# Minibinder design against a HigA2-like helix-turn-helix protein

Target, a HigA2-like helix-turn-helix domain-containing protein from Pseudomonadota: MSVEHITPAGGNIFADLGFAPEEAANLLVRAQLMRELSSILKTRFSTQEEAATALDVSQARISDLYRGKIGRFTVDMLINLLSRVGRSVEVHIKAAA

Starting design, an 87-residue minibinder: SEEFLEILAEQVEEILFSPRNSKKDVASLYALGVLYKDDPKVVEIGSRIAKALWETFKKKPKDEPFSEEEKEELRAKAKRIIEEGEQ

Predicted complex (target, then binder):
Amino acid sequence: MSVEHITPAGGNIFADLGFAPEEAANLLVRAQLMRELSSILKTRFSTQEEAATALDVSQARISDLYRGKIGRFTVDMLINLLSRVGRSVEVHIKAAA
Amino acid sequence: SEEFLEILAEQVEEILFSPRNSKKDVASLYALGVLYKDDPKVVEIGSRIAKALWETFKKKPKDEPFSEEEKEELRAKAKRIIEEGEQ
């Protein structure tokens, strides 16, 4: 899975909130991974309980994912969760614009 | 649109009634914009509410919870932003 920078109008919205540049870049990638994982789970499972069982995590974790609770996830965790649903993550490094 | 608005309203209430305010809680409203980015109203509404909350958070001393007046003002502002986006 390719992860691209999600930036409206050429800016990083997390940087606008005052996060350091490194953390803001991480948050953008993290949000994209959360989007992809959430999309897969909603397509495959009818309930959050079913998704939680399939990923071997609590239902509260799935609820946090669907609600965009970005502070409760890490990139490492999201890569692992994506692997559990059969998705590998490929990384493409681009020069900053 | 109904799923996004329900989640958004719940998150605003959770943030307003949280004993602690944090950038990560406000950042979650922006993350909703990413999760539902195919609906341009989602991105606009979530961003406006997050910016309003963040501006209020920046004014507060650390460890000081929102007053009931501040919560009511923020709730009214969020409601107004949602209503404007639904038109």

The site combined a hydrophobic surface, including target Ile13, Phe14, Leu17, Phe19, Met34 and Ile70, with the basic target residues Arg35, Lys42, Arg67 and Lys69. Helix 2 of the starting binder lay along the hydrophobic surface, helix 1 supplied glutamates for salt bridges, and helix 3 reached target Leu17.

All structures and effects described here came from computation, not from experiment. Each variant was made from the best design so far, the incumbent, and compared with it.

## Helix 3 and the middle of helix 2

Variant 1, Val42Ala, was predicted to improve binding greatly and became the incumbent. This helix 3 position had no stable contact with the target before or after. Elsewhere, binder Leu35 gained packing against target Ser38 and binder Lys51 against target Ile13, while binder Tyr30 left target Leu17 and binder Lys24 approached the like-charged target Arg30. The smaller side chain may have let the helices settle differently, but the contacts did not explain so large a gain.

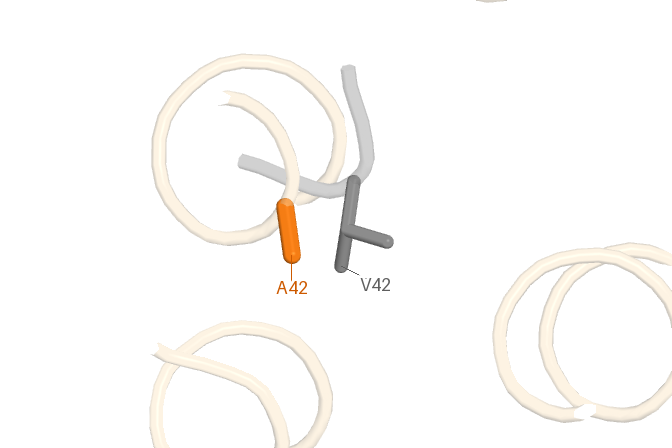
Val42Ala, with the old side chain in gray and the new one in orange; target residues, blue in close-ups, were too distant to draw here. The close-ups each come from a single predicted structure, whose polar contacts are dashed; the text goes by what most predictions agree on, which may be fewer bonds.

Variant 2 carried Ala31Val and was more likely to bind, by the model, so the edit was kept. In the middle of helix 2, alanine had touched target Gly68 and Ile70. Valine held these and also reached target Phe14, Ala31 and Met34. Its extra methyl groups probably filled a hydrophobic hollow, outweighing some packing lost by binder Val34 and Leu35.

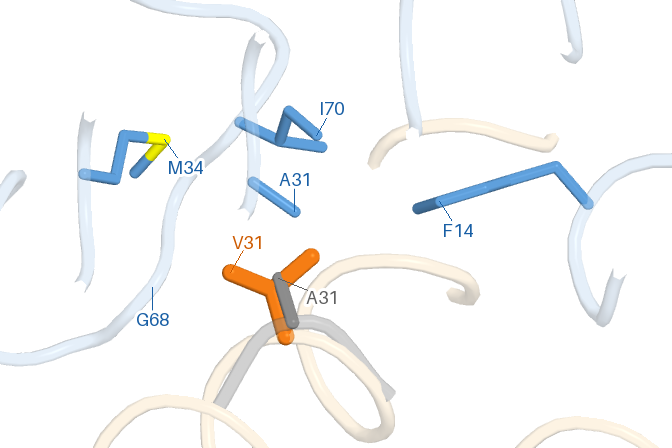
Ala31Val among target Phe14, Ala31, Met34, Gly68 and Ile70.

## Helices 1 and 2 at the target's basic residues

Variant 3, Tyr36Leu, was predicted to impair binding. At the end of helix 2, tyrosine had hydrogen-bonded to target Lys42, whereas leucine, with no polar group on its side chain, found no lasting contact. The salt bridge from binder Glu3 to the same lysine also disappeared, as did some packing by binder Ala27 and Val31.

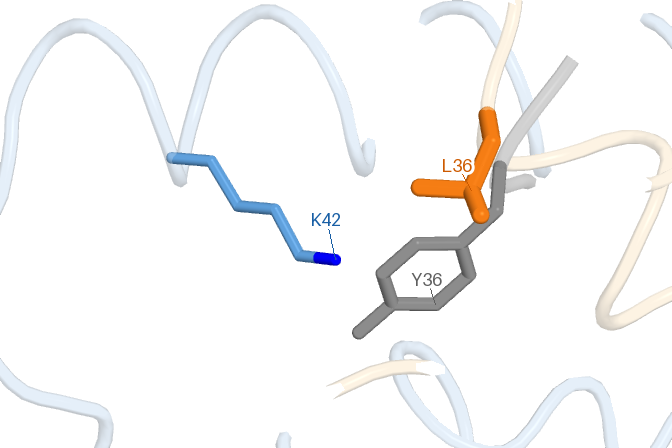
Tyr36Leu beside target Lys42.

With Val34Glu, variant 4 was far less likely to bind, by the model. This helix 2 valine had rested against target Arg35. Glutamate offered a complementary charge, yet only grazed the arginine and formed no salt bridge, and binder Lys24, Val31 and Lys51 all lost some packing. The position seemed to need nonpolar contact, perhaps with the arginine's aliphatic stem.

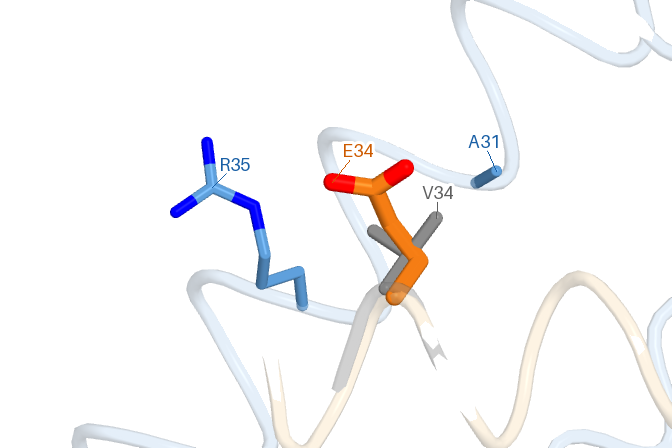
Val34Glu with target Ala31 and Arg35.

Variant 5 combined Gln11Glu, Val34Glu and Tyr36Trp and was predicted to impair binding severely. On helix 1, Glu11 exchanged glutamine's hydrogen bond to the backbone of target Arg67 for salt bridges with target Arg67 and Lys69. However, binder Glu34 again hardly met target Arg35, and target Lys42 lost both its hydrogen bond to binder position 36 and its salt bridge to binder Glu3. Val34Glu had been very costly alone, so the other edits could not be judged.

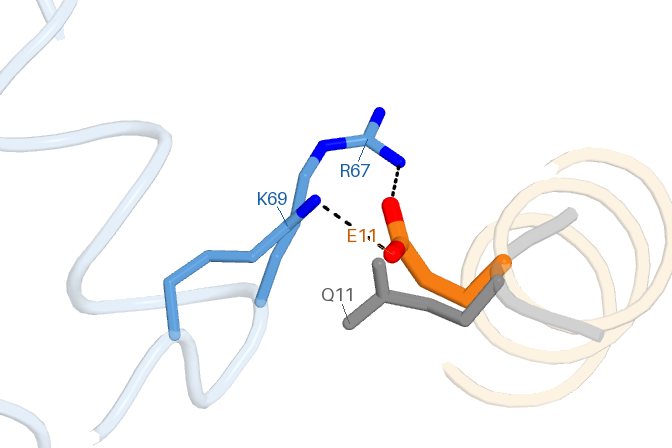
Gln11Glu with target Arg67 and Lys69.

Gln11Leu, Asn21Pro and Lys37Gly made up variant 6, which was predicted to improve binding and became the incumbent. Binder Leu11 gave up the backbone hydrogen bond but lay against both target Arg67 and Lys69, and binder Glu14 gained a salt bridge to that arginine. In the binder's loops, Gly37 removed a positive charge from beside target Arg35, while position 21 still made no lasting contact. Better packing, less repulsion and a stiffer loop were all plausible contributions, but none was isolated.

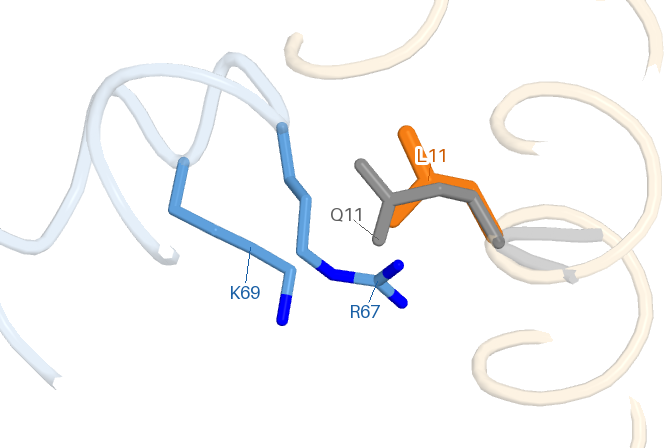
Gln11Leu with target Arg67 and Lys69.

Variant 7, with Glu14Trp, Lys24Arg and Ser47Ile, was less likely to bind, by the model. Tryptophan on helix 1 leaned on target Lys69 but could not replace glutamate's salt bridges to target Arg67 and Lys69. Binder Arg24 reproduced lysine's contacts, including the salt bridge to target Glu23, and binder Ile47 added packing against target Pro8 and Ile13. The lost charge pairing was the likeliest cause, although the edits were only tested together.

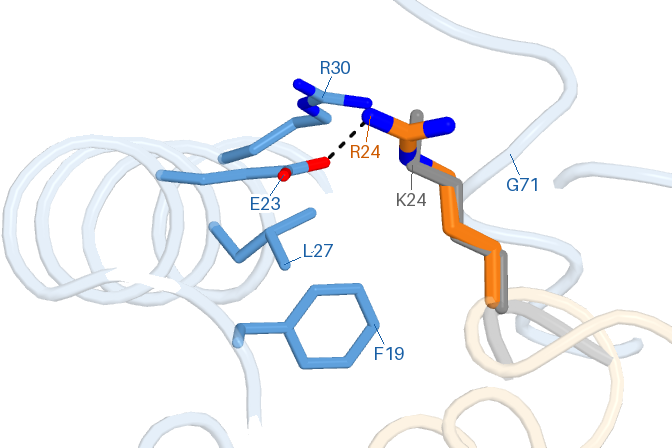
Lys24Arg among target Phe19, Glu23, Leu27, Arg30 and Gly71.

Variant 8 repeated Tyr36Leu on the newer incumbent and left predicted binding about the same, so it was not kept. The hydrogen bond to target Lys42 vanished again, and binder Val31 lost target Met34 while binder Ser47 gained target Ile13. Unlike in variant 3, binder Glu3 held its salt bridge to the lysine, which may have cushioned the edit.

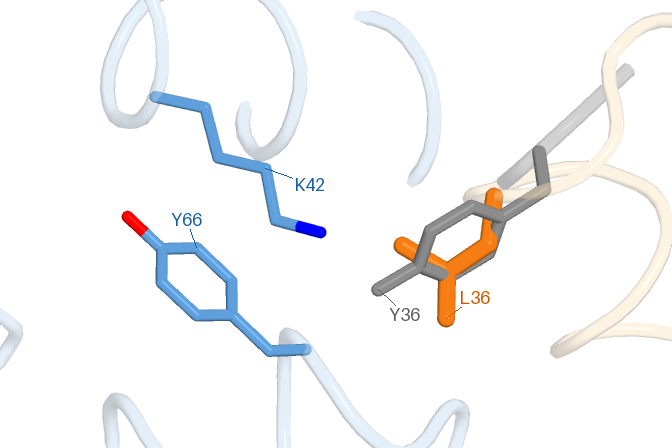
Tyr36Leu with target Lys42 and Tyr66.

## The end of helix 2 and the face of helix 3

Variant 9 brought together Leu35Thr, Tyr36Leu and Trp54Arg and was predicted to impair binding. Binder Leu35 had nestled against target Met34, Arg35 and Tyr66. Threonine retained the methionine, touched target Ser38, and made backbone-mediated hydrogen bonds with target Lys42 and Tyr66. Binder Leu36 lacked tyrosine's hydrogen bond, while binder Arg54 added one to the backbone of target Leu17. The new polar contacts apparently did not repay what was lost.

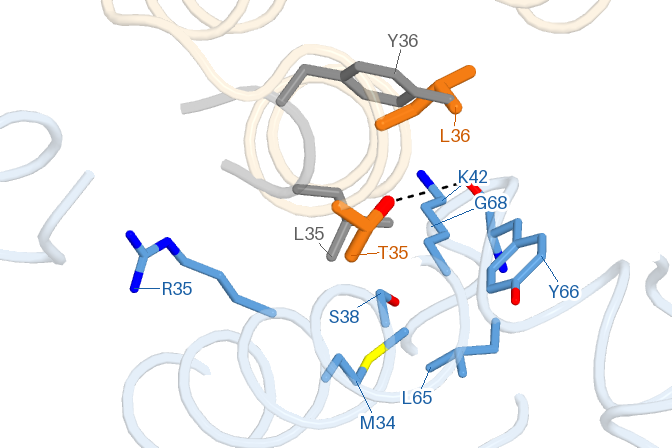
Leu35Thr and Tyr36Leu with target Met34, Arg35, Ser38, Lys42 and Tyr66.

Trp54Arg alone, in variant 10, made no appreciable difference to predicted binding, and the incumbent stayed. Like tryptophan, arginine on helix 3 lay against target Leu17, and it also hydrogen-bonded to that residue's backbone. Its long side chain seemed an adequate substitute, which pointed to the helix 2 edits as the trouble in variant 9.

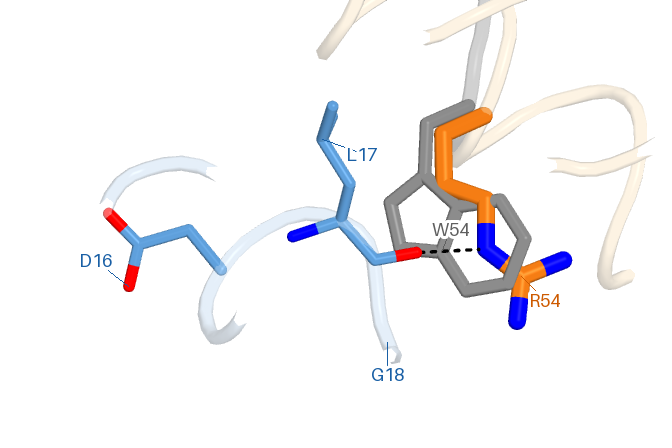
Trp54Arg near target Asp16, Leu17 and Gly18.

Variant 11 carried Tyr36Leu, Ser47Ala and Lys51Leu and was about as likely to bind as the incumbent, by the model. On helix 3, Ala47 settled against target Ile13, and Leu51 added target Leu17 to lysine's contacts with target Ile13 and Asp16. The hydrogen bond to target Lys42 was again absent. These changes either cancelled or mattered little, and none was carried forward.

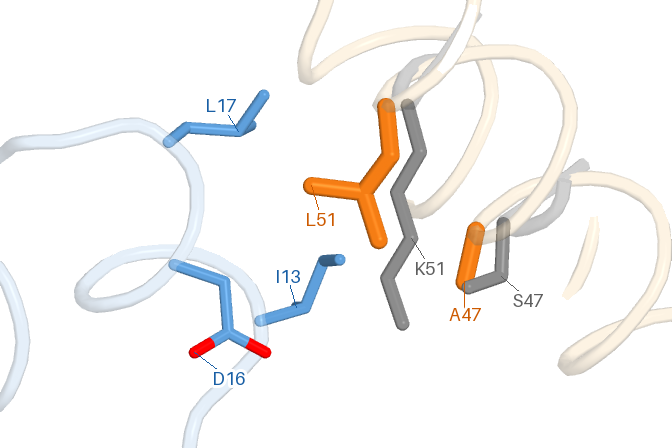
Lys51Leu and Ser47Ala with target Ile13, Asp16 and Leu17.

## Helix 1 and the hydrophobic face of helix 2

In variant 12, Ile7Val left predicted binding essentially unchanged and was not adopted. Both side chains reached from helix 1 to rest on target Arg67, suggesting that isoleucine's extra carbon added little.

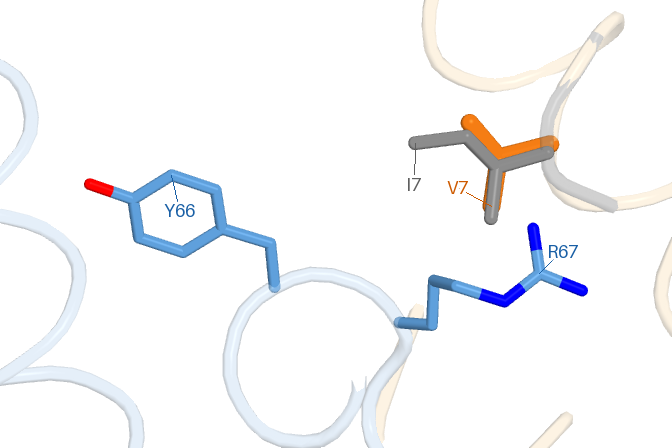
Ile7Val beside target Tyr66 and Arg67.

Glu14Arg and Val31Ile made variant 13 much less likely to bind, by the model. Reversing the charge at binder position 14 removed the salt bridges to target Arg67 and Lys69 and put a positive group near that lysine. Binder Ile31, though larger than valine, lost contact with target Met34, perhaps because it fitted the hollow poorly. Binder Leu11 also lost its packing, and binder Lys24 its salt bridge to target Glu23. Either edit, or both, could have been responsible.

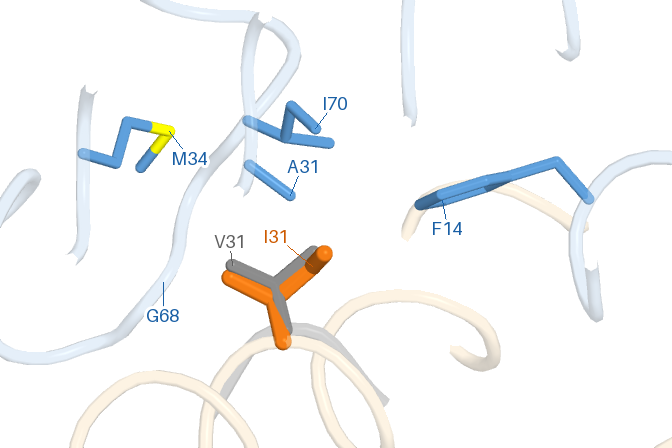
Val31Ile among target Phe14, Ala31, Met34, Gly68 and Ile70.

Variant 14 paired Ser1Met with Tyr36Leu and was predicted to impair binding. The binder's first residue made no stable target contact in either form, and leucine once more gave up the hydrogen bond to target Lys42. Tyr36Leu alone had been neutral on this incumbent, and the contacts did not account for the difference.

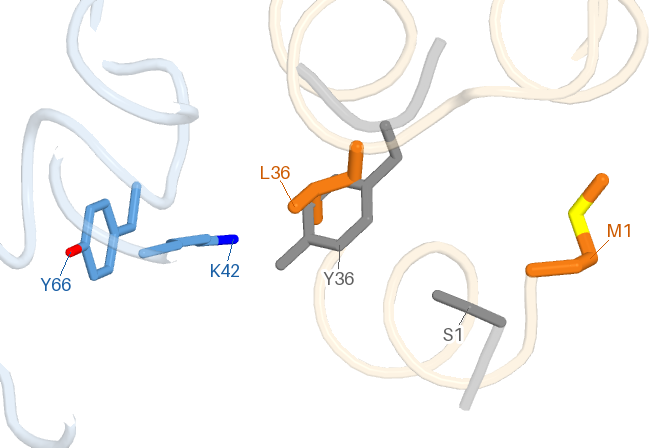
Tyr36Leu and Ser1Met, with target Lys42 and Tyr66.

Variant 15, Leu35Thr alone, was less likely to bind, by the model. Leucine's packing against target Met34, Arg35 and Tyr66 dwindled to glancing contacts, and binder Glu3 and Tyr36 both lost their hold on target Lys42. Together with variant 9, this suggested that a short, polar side chain could not fill leucine's place.

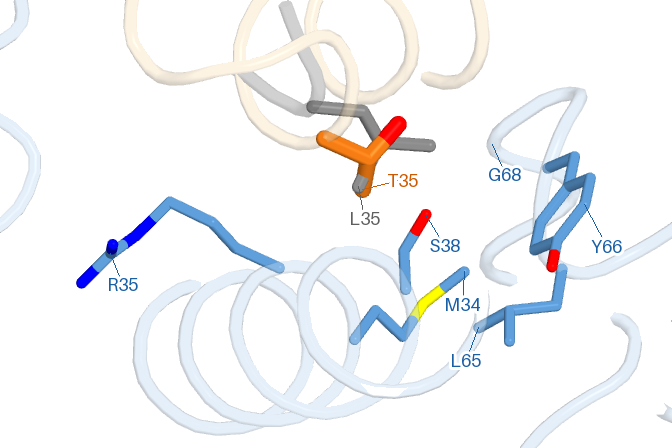
Leu35Thr with target Met34, Arg35, Ser38, Leu65, Tyr66 and Gly68.

Tyr30Phe, in variant 16, was predicted to be roughly neutral for binding and was not kept. Either ring on helix 2 sat against target Ile13 and Phe14, so the hydroxyl appeared dispensable.

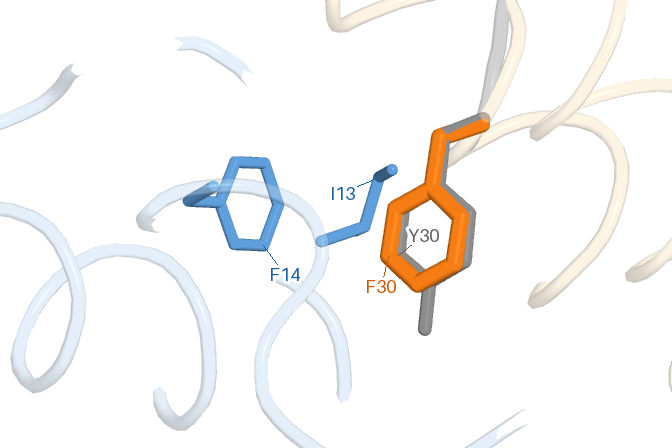
Tyr30Phe with target Ile13 and Phe14.

Variant 17 combined Lys23Gln and Ala27Leu, was predicted to improve binding, and became the incumbent. Near the start of helix 2, Gln23 kept lysine's contacts with target Gly18 and Phe19 and added a hydrogen bond to the backbone of target Leu17. Alanine had touched only target Phe14 and Phe19, whereas leucine also reached target Leu17, Leu27 and Ile70. Binder Val26 gained packing too, although binder Val31 lost target Phe14 and binder Asp38 its salt bridge to target Arg35. Fuller coverage of the hydrophobic surface probably helped, but neither edit was tested alone.

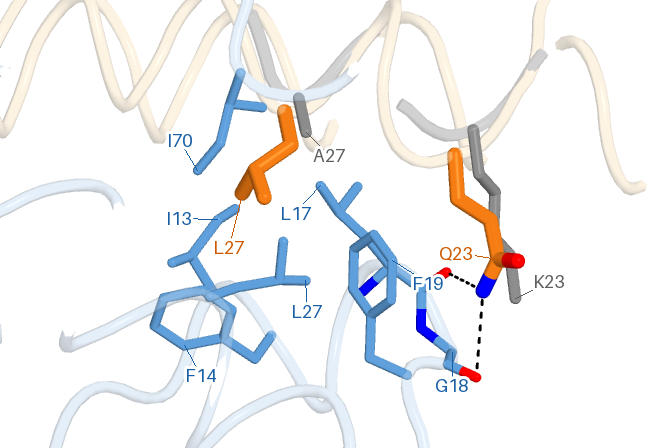
Ala27Leu and Lys23Gln with target Phe14, Leu17, Gly18, Phe19, Leu27 and Ile70.

## The whole interface

Variant 17 was the best design overall, carrying Gln11Leu, Asn21Pro, Lys23Gln, Ala27Leu, Ala31Val, Lys37Gly and Val42Ala. By the model, it was far more likely to bind than the starting design, and its interface was predicted with confidence.

Final sequence: SEEFLEILAELVEEILFSPRPSQKDVLSLYVLGVLYGDDPKAVEIGSRIAKALWETFKKKPKDEPFSEEEKEELRAKAKRIIEEGEQ

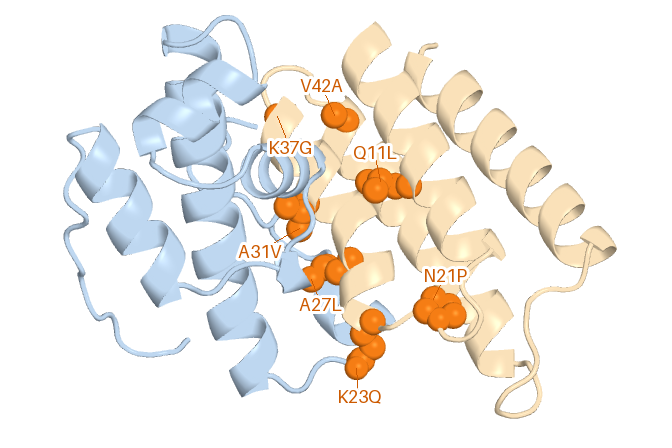
The final complex, with the target in pale blue, the binder in pale orange, and side chains that differ from the start as orange spheres.

The predictions favored a nonpolar face on binder helix 2, with side chains sized to fit: leucine at 27 (tested with glutamine at 23), an aromatic ring at 30, valine at 31 and 34, and leucine at 35. Away from the contact surface, they strongly favored alanine over valine at binder position 42. Facing the target's basic residues, the favored design kept binder glutamates at 3, 10 and 14 and a hydrogen-bonding tyrosine at 36, whose replacement was at best neutral. It also gained leucine at 11, proline at 21 and glycine at 37 as a group. Binder positions 7 and 54 tolerated substitutes that preserved their packing.

The predictions argued against glutamate at binder position 34 and threonine at 35, and against combinations that removed the negative charge at 14, one of which also enlarged Val31 to isoleucine. Even beside a charged target residue, they favored keeping the close nonpolar packing of helix 2 over trading it for a possible polar contact.